The starting design is an antibody Fv set against a DUF1450 domain-containing protein from Geobacteraceae, whose sequence here may represent just one domain.

Target: MKIRFCQHNQGSGLFTQKLLAQYPDLDIKLKKCAKKCKICKQQPFAVVDKQLVMAADGDALYGQLLVLIDQKNS

Starting design: VH: EVQLVESGGGLVQPGGSLRLSCAASGYTFSSALMNWVRQAPGKGLEWVGDISYNNIYINYNQNFKDRFTISRDKSKNTAYLQMNSLRAEDTAVYYCARNGPGPRIRHLMEYWGQGTLVTVSS VL: DIQMTQSPSSLSASVGDRVTITCRASESTSEAFSYLLNWFQQKPGKAPKLLIYSASRLLSGVPSRFSGSGSGTDFTLTISSLQPEDFATYYCHQPGFSSEAFGQGTKVEIK

Predicted starting complex, target first:
């Protein structure tokens, strides 16, 4: 599972650090805007296996990513 | 079996400092987020912060950020909570809690210590 | 920050009663209600004990009279037939990256 954050999203560094601490084998990279510069400034998002995942805030995004990680590990 | 033991609680005057320890055994600390959670007498649970072993991830509840510091000693499999400028409202049982080793449950607070009491009183 | 609100704050019940406790999240746009919410039991003088994770999954060794459900922002813990050892305080909990949110607790007392 490939996870890509926009480095300009609020909290993307903290997302990466926490997720890798919990799941050290995740393929996480910070990208410059991920070619979504307008969205990058407006709300949290990640690109997971080429799919866009958006949320209202960082805790909601984290919760959605935990769902996807759990499904992949099942 | 995973065991967590908190220590270092006691009676302290307002304005004082205290360092709590959370010693882990049973498996390596390196695979976990260690959480500090407190509970004032007759009150609910309040998350204080967490720390990772492998990525130097540390985060705090904003209410404690200026007065509390979380650290770790990986050689002793121990996490610490340094509390400064203590107030009466910091009187609580302080718990450490962590996830289990399973791939689906690494975000859960599955294992808890029995807590250490901090009393802040003049 | 996500805040968790439990209802009721306390209740009195008899052995054998069906008990339902609710937990509401202040925010959710997540489709993943099963992964966000956990339930803890705490008896006086003891550490919290995890009962239910991912909204509805019972931890090993938890009696089957406990069940969890819910989606979006609304979650429930049900005890189908209350036993003497179930008189305790129950907390919901939502994992987070910037904070960990606990509900304020629901105390279940003997009537």

Residues are numbered sequentially along each chain, not by an antibody scheme. All structures and binding outcomes here come from a prediction model, not from experiments.

The Fv sits across two helical stretches of the target. On the first, target Lys18 forms salt bridges with VH Asp50 and VL Glu100, while VH Leu33 and Tyr57 lie against the helix. On the second, target Asp70 pairs with VH Arg104 and VL Arg57. VL Phe97 reaches both stretches, and the backbone around it hydrogen bonds to target Asp59. Each design below is made from, and compared with, the template: the best design up to that point.

What happens with proline in place of VH Arg106? This CDR-H3 arginine rests against target Gln22 and Tyr23 and hydrogen bonds to the Gln22 backbone.

Result: The design is far less likely to bind, by the model, and has no reliable placement on the target. Proline lacks arginine's reach and restricts the backbone, either of which could unsettle the loop.

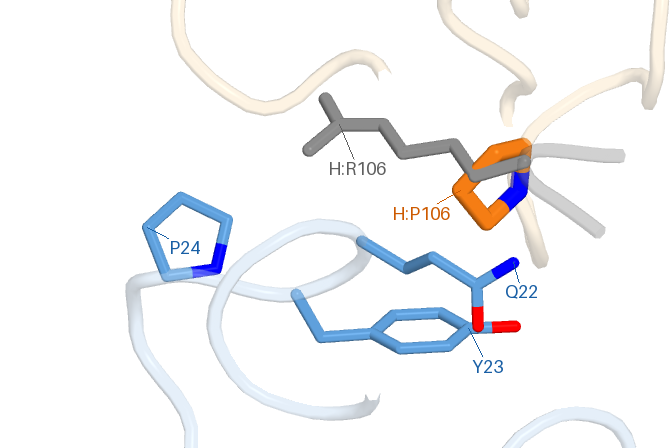
Proline in place of VH Arg106 near target Gln22, Tyr23 and Pro24, with the old side chain gray, the new one orange and target residues blue. These views use one predicted model apiece and draw its polar contacts as dashes; only those that persist from model to model count as bonds in the text.

How does histidine fare in place of VH Arg106, facing the same target Gln22 and Tyr23?

Result: It comes out far behind in the prediction, with no dependable pose. Histidine can donate a hydrogen bond, but it is shorter and usually neutral, so polarity alone seems insufficient here.

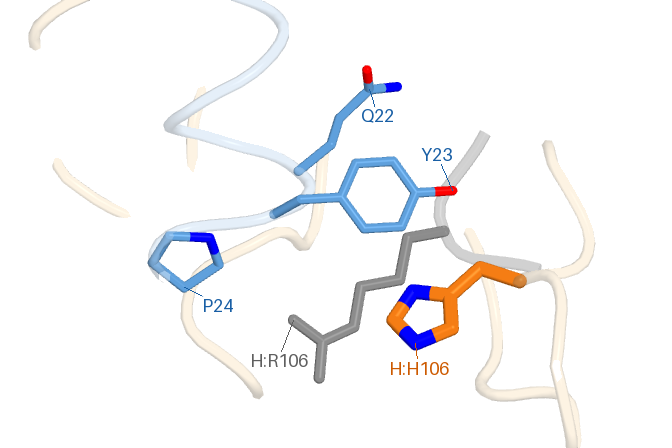
Histidine in place of VH Arg106, laid onto the template's pose near target Gln22, Tyr23 and Pro24.

What does isoleucine do in place of VL Gly96, a CDR-L3 residue whose backbone hydrogen bonds to target Lys18?

Result: It is predicted to impair binding severely, and the model cannot settle on a complex. Glycine needs little room and permits unusual backbone angles, so a branched side chain may crowd or distort the loop.

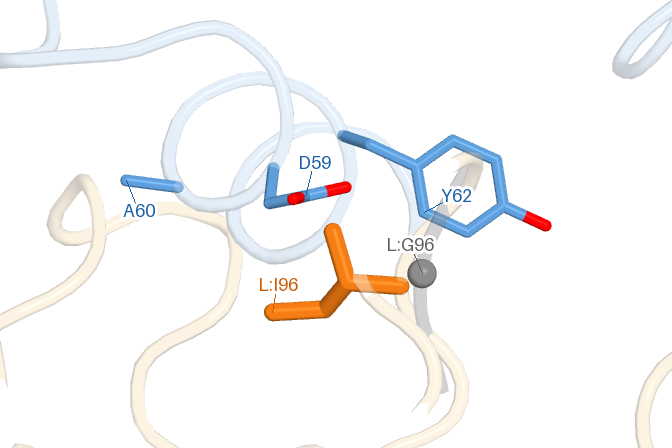
Isoleucine in place of VL Gly96, overlaid on the template's pose beside target Asp59, Ala60 and Tyr62.

And isoleucine in place of VH Arg106, putting a hydrocarbon side chain where arginine meets target Gln22 and Tyr23?

Result: This design is expected to be a much weaker binder, and its position is uncertain. Like proline and histidine, isoleucine probably cannot reproduce arginine's long reach and charged tip.

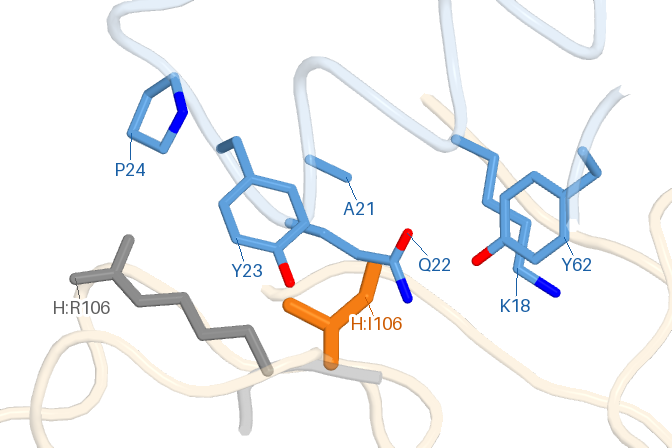
Isoleucine in place of VH Arg106, laid onto the template's pose, with target Lys18, Gln22 and Tyr23 among the residues drawn.

What follows from serine in place of VL Phe97? The CDR-L3 phenylalanine nestles among target Leu14, Phe15, Gly58, Asp59 and Tyr62, and its backbone bonds to Asp59.

Result: By the model, binding becomes far less likely, and no convincing pose emerges. Serine could still offer the backbone bond, so the likely cost is the ring that fills this largely hydrophobic patch.

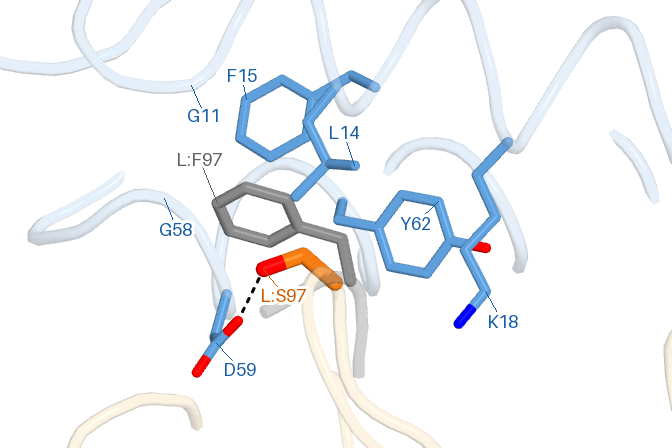
Serine in place of VL Phe97, with target residues including Leu14, Phe15, Asp59 and Tyr62.

How does the prediction respond to tryptophan in place of VL Thr29, which from CDR-L1 only grazes target Ala55, Ala56, Ala60 and Gln64?

Result: The design falls far behind and lacks a trustworthy pose. Light contact need not mean spare room, and the indole may simply be too large.

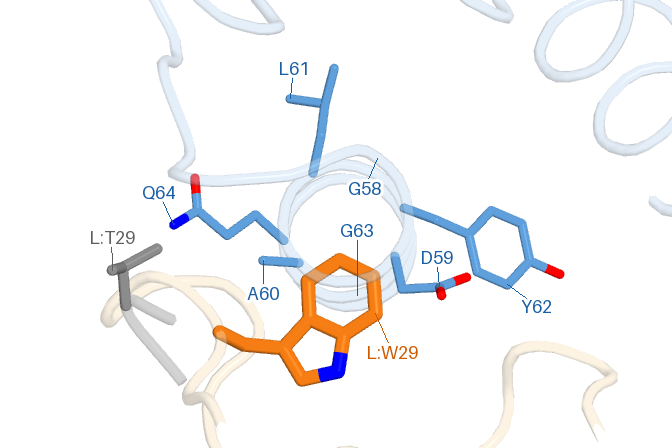
Tryptophan in place of VL Thr29, overlaid on the template's pose along target Gly58 to Gln64.

What about valine in place of VL Gly96, the residue whose backbone bonds to target Lys18?

Result: Valine is predicted to impair binding greatly, leaving the placement unresolved. It is smaller than isoleucine but also branches next to the backbone, supporting the idea that this site needs glycine's compactness or flexibility.

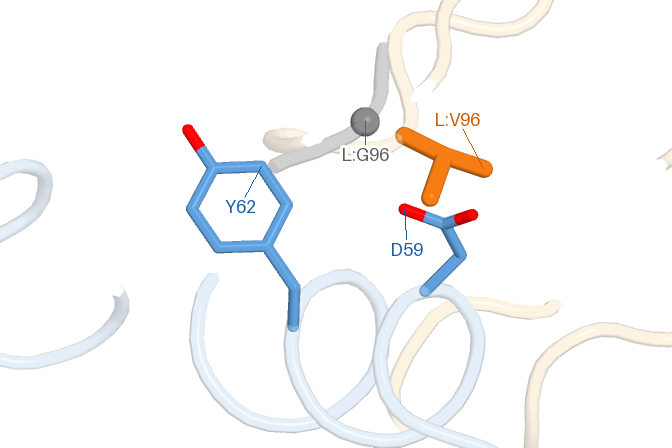
Valine in place of VL Gly96, laid onto the template's pose beside target Asp59 and Tyr62.

What is the effect of leucine in place of VH Ala32, a CDR-H1 residue with no consistent target contact?

Result: The design comes out ahead in the prediction and becomes the template, so VH Leu32 is carried forward. The leucine just brushes target Ala21. So faint a contact hardly explains the gain, though the larger side chain might steady its own loop.

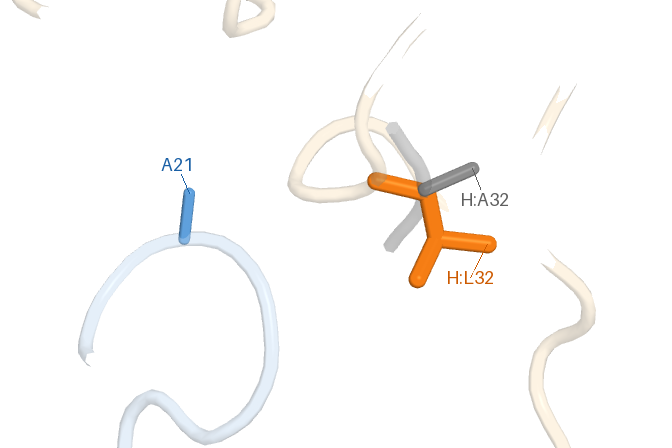
Leucine in place of VH Ala32, shown with target Ala21.

How does glutamine do in place of VH Tyr57, whose ring lies along target Leu14, Gln17 and Lys18 from CDR-H2?

Result: A much weaker binder is expected, with no reliable pose. Glutamine probably cannot replace the broad, flat surface that covers the leucine and the hydrocarbon portions of its neighbors.

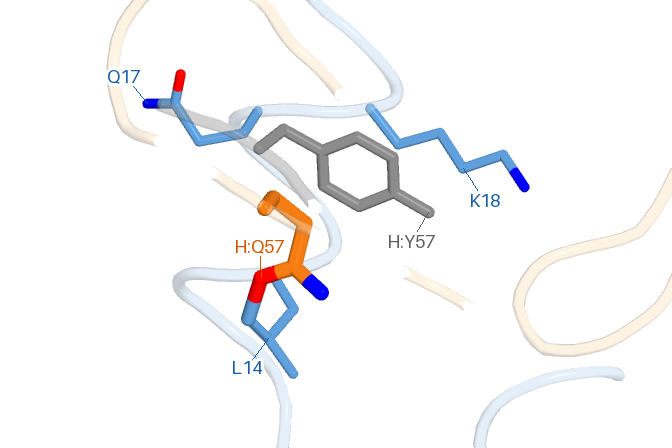
Glutamine in place of VH Tyr57, shown with target Leu14, Gln17 and Lys18.

What does proline in place of VH Arg106 do now that VH Leu32 is present? In this template the arginine still leans on target Gln22 and Tyr23, but without the hydrogen bond.

Result: The design again lands far behind in the prediction and cannot be placed with confidence. The arginine's value therefore seems to go beyond that bond, perhaps to its packing or the loop shape it allows.

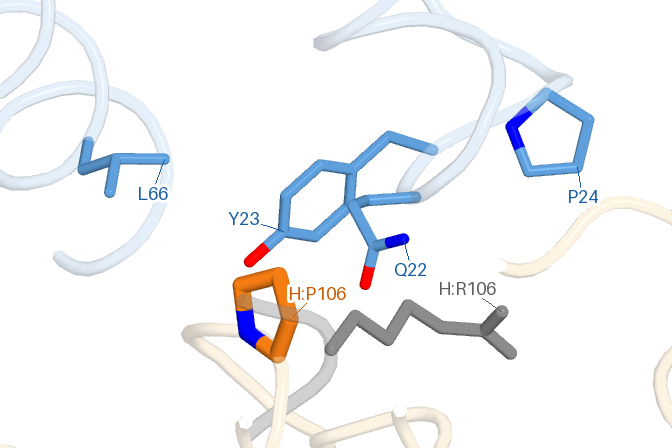
Proline in place of VH Arg106, with target Gln22, Tyr23, Pro24 and Leu66.

What comes of tyrosine in place of VL Pro95, which makes glancing contact from CDR-L3 with target Tyr62 and Leu66?

Result: The model finds it far less likely to bind and gives no dependable complex. Proline may hold the loop so that VL Gly96 and Phe97 meet the target, and tyrosine both removes that constraint and adds bulk.

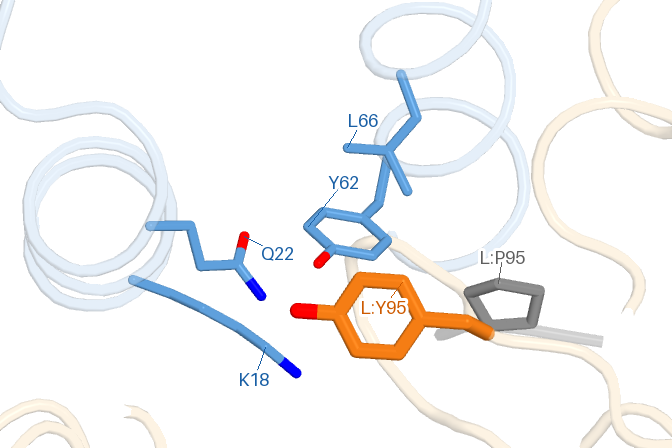
Tyrosine in place of VL Pro95, overlaid on the template's pose near target Lys18, Gln22, Tyr62 and Leu66.

How about tyrosine in place of VH Asn99, a CDR-H3 residue just within reach of target Gln22?

Result: This substitution is predicted to impair binding. The tyrosine presses against Gln22, while VH Arg104 gains contact with target Asn73 and VL Ile2 with target Asp59. These added contacts do not account for the decline.

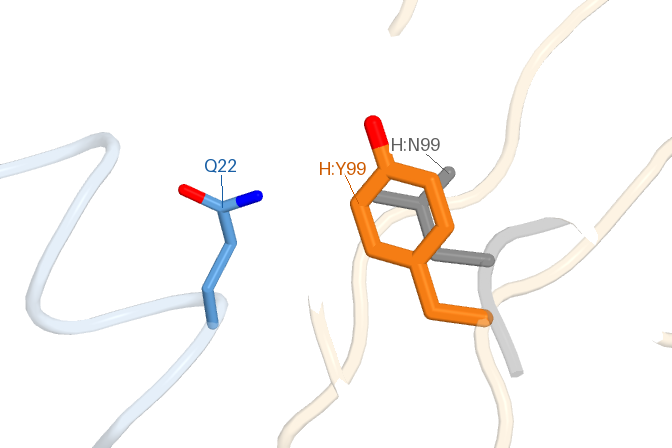
Tyrosine in place of VH Asn99, shown with target Gln22.

What happens with aspartate in place of VH Ile56, which rests on target Gln17 from CDR-H2?

Result: The design is expected to be a stronger binder and takes over as template, keeping VH Asp56 alongside Leu32. The aspartate only skims Gln17, but VH Asn54 now lies against target Ala21 and hydrogen bonds to its backbone, and VH Asn55 bonds to the Gln17 backbone. Contacts lapse between VH Leu33 and target Ala21, VL Tyr35 and target Val67, and VL Leu36 and target Gly63. The benefit is probably indirect: aspartate suits turns and may help the neighboring asparagines face the helix.

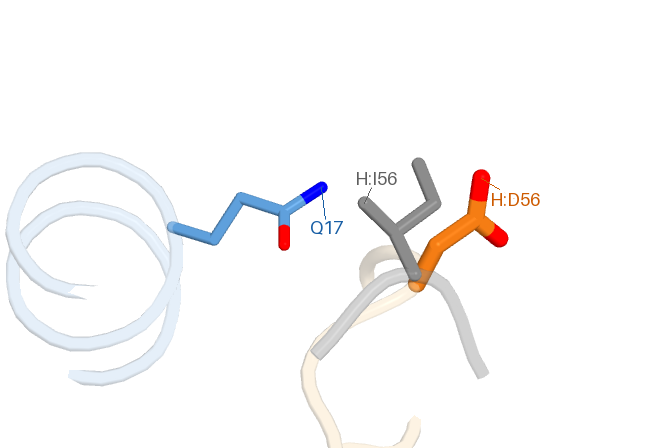
Aspartate in place of VH Ile56, shown with target Gln17.

How does leucine fare in place of VH Arg104, the CDR-H3 residue that forms a salt bridge with target Asp70 and touches target Ser74?

Result: It is less likely to bind, by the model. Leucine sits against target Asp70 and Asn73 but cannot pair with the charge. Some packing appears elsewhere, yet hydrogen bonds vanish between VH Pro103 and target Asn73, VH Asn54 and target Ala21, and VL Asp1 and target Asp57. Hydrophobic contact seems a poor exchange for the salt bridge.

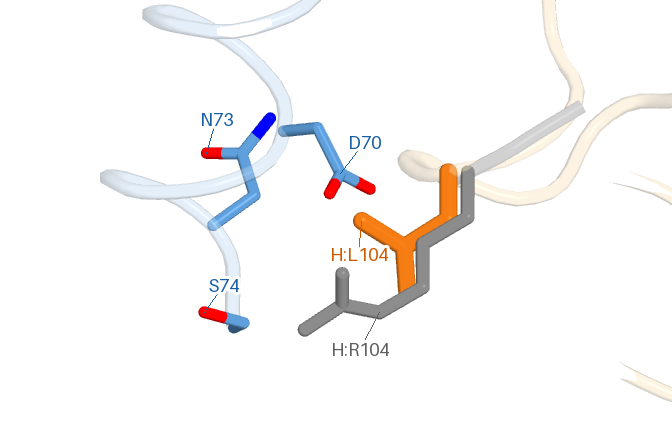
Leucine in place of VH Arg104, with target Asp70, Asn73 and Ser74.

What does tyrosine do in place of VL Leu36, a CDR-L1 residue now seated against target Leu66, Val67 and Asp70?

Result: The design comes out behind in the prediction, although tyrosine keeps those contacts and hydrogen bonds to Asp70. VH Leu33 and VL Tyr35 regain their lapsed contacts, but VL Phe33 leaves target Gln64 and VL Asp1 loses its bond to target Asp57. The larger, more polar residue may fit this patch less neatly.

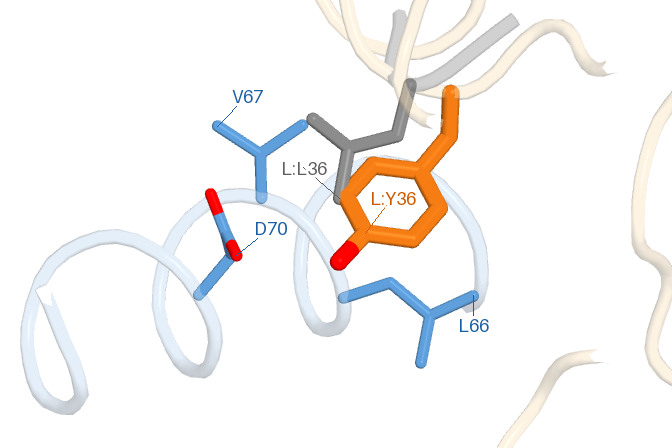
Tyrosine in place of VL Leu36, with target Leu66, Val67 and Asp70.

And arginine in place of VL Leu36, against the same target Leu66, Val67 and Asp70?

Result: A far weaker binder is expected, and the pose shifts. Arginine forms a salt bridge with Asp70, hydrogen bonds to target Gln22 and Tyr23 and still touches Leu66, but leaves Val67. VH contacts rearrange, and VH Asn54 loses its bond to target Ala21. As with tyrosine, a polar link to Asp70 apparently does not make up for leucine's compact, nonpolar fit.

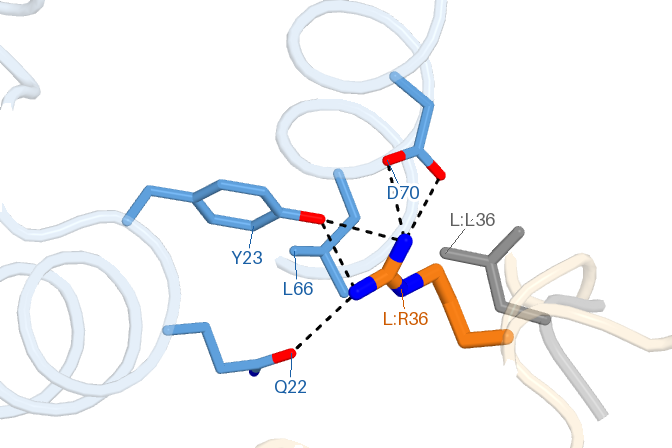
Arginine in place of VL Leu36 near target Gln22, Tyr23, Leu66 and Asp70, with the old binder laid onto the new pose.

What does proline in place of VH Arg106 do with both VH Leu32 and Asp56 present, when the arginine rests only on target Tyr23?

Result: It is predicted to impair binding, though less drastically than before, and this time a pose holds. Proline meets target Gln22 and Tyr23, and some packing is gained elsewhere. However, VH His107 leaves target Leu66, VL Ile2 leaves target Asp59, and VL Asp1 loses its bond to target Asp57. The CDR-H2 hydrogen bonds may cushion the change, but arginine still seems to support the loop better.

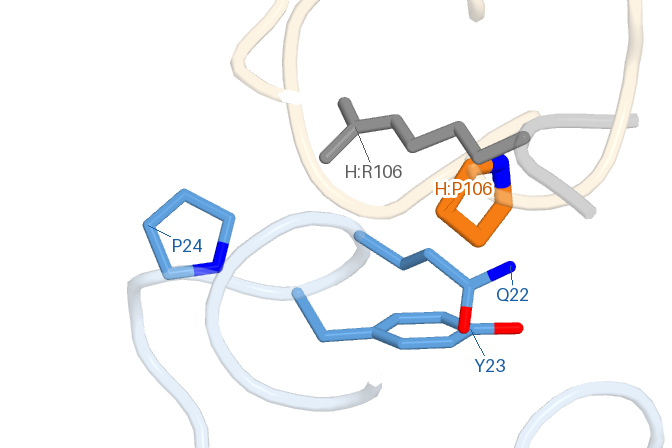
Proline in place of VH Arg106, with target Gln22, Tyr23 and Pro24.

The best design overall has leucine in place of VH Ala32 and aspartate in place of VH Ile56. It comes out far ahead of the starting design in the prediction, with moderate confidence in the modelled interface.

Final design: VH: EVQLVESGGGLVQPGGSLRLSCAASGYTFSSLLMNWVRQAPGKGLEWVGDISYNNDYINYNQNFKDRFTISRDKSKNTAYLQMNSLRAEDTAVYYCARNGPGPRIRHLMEYWGQGTLVTVSS VL: DIQMTQSPSSLSASVGDRVTITCRASESTSEAFSYLLNWFQQKPGKAPKLLIYSASRLLSGVPSRFSGSGSGTDFTLTISSLQPEDFATYYCHQPGFSSEAFGQGTKVEIK

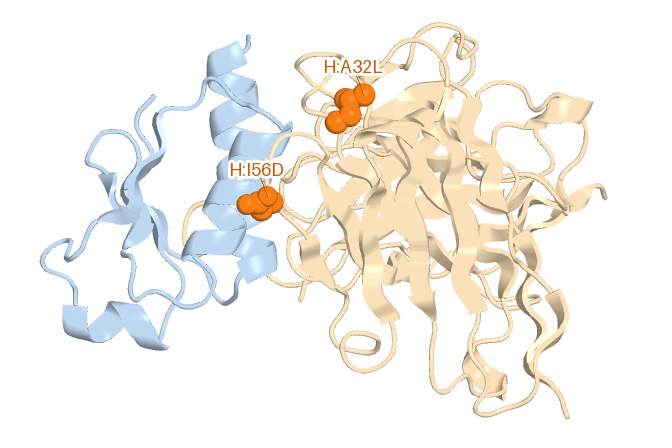
The whole final complex, with the target pale blue, the binder pale orange and side chains that differ from the start as orange spheres.

The predictions favor aromatic cover on the target's hydrophobic surface: VL Phe97 among target Leu14, Phe15 and Tyr62, and VH Tyr57 along target Leu14, Gln17 and Lys18. They prefer a compact nonpolar residue, VL Leu36, at target Leu66 and Val67, with arginine at VH 104 for target Asp70 and at VH 106 beside target Tyr23. The favored design also retains VH Asp50 opposite target Lys18 and the CDR-L3 backbone bonds to target Asp59.

The predicted gains come from positions with little direct contact: leucine at VH 32, and aspartate at VH 56, which accompanies new hydrogen bonds from VH Asn54 and Asn55 to the target backbone. The predictions disfavor branched residues at VL Gly96, large rings at VL Thr29, VL Pro95 or VH Asn99, and trading the aromatic anchors or VL Leu36 for more polar side chains, even when a new bond appears.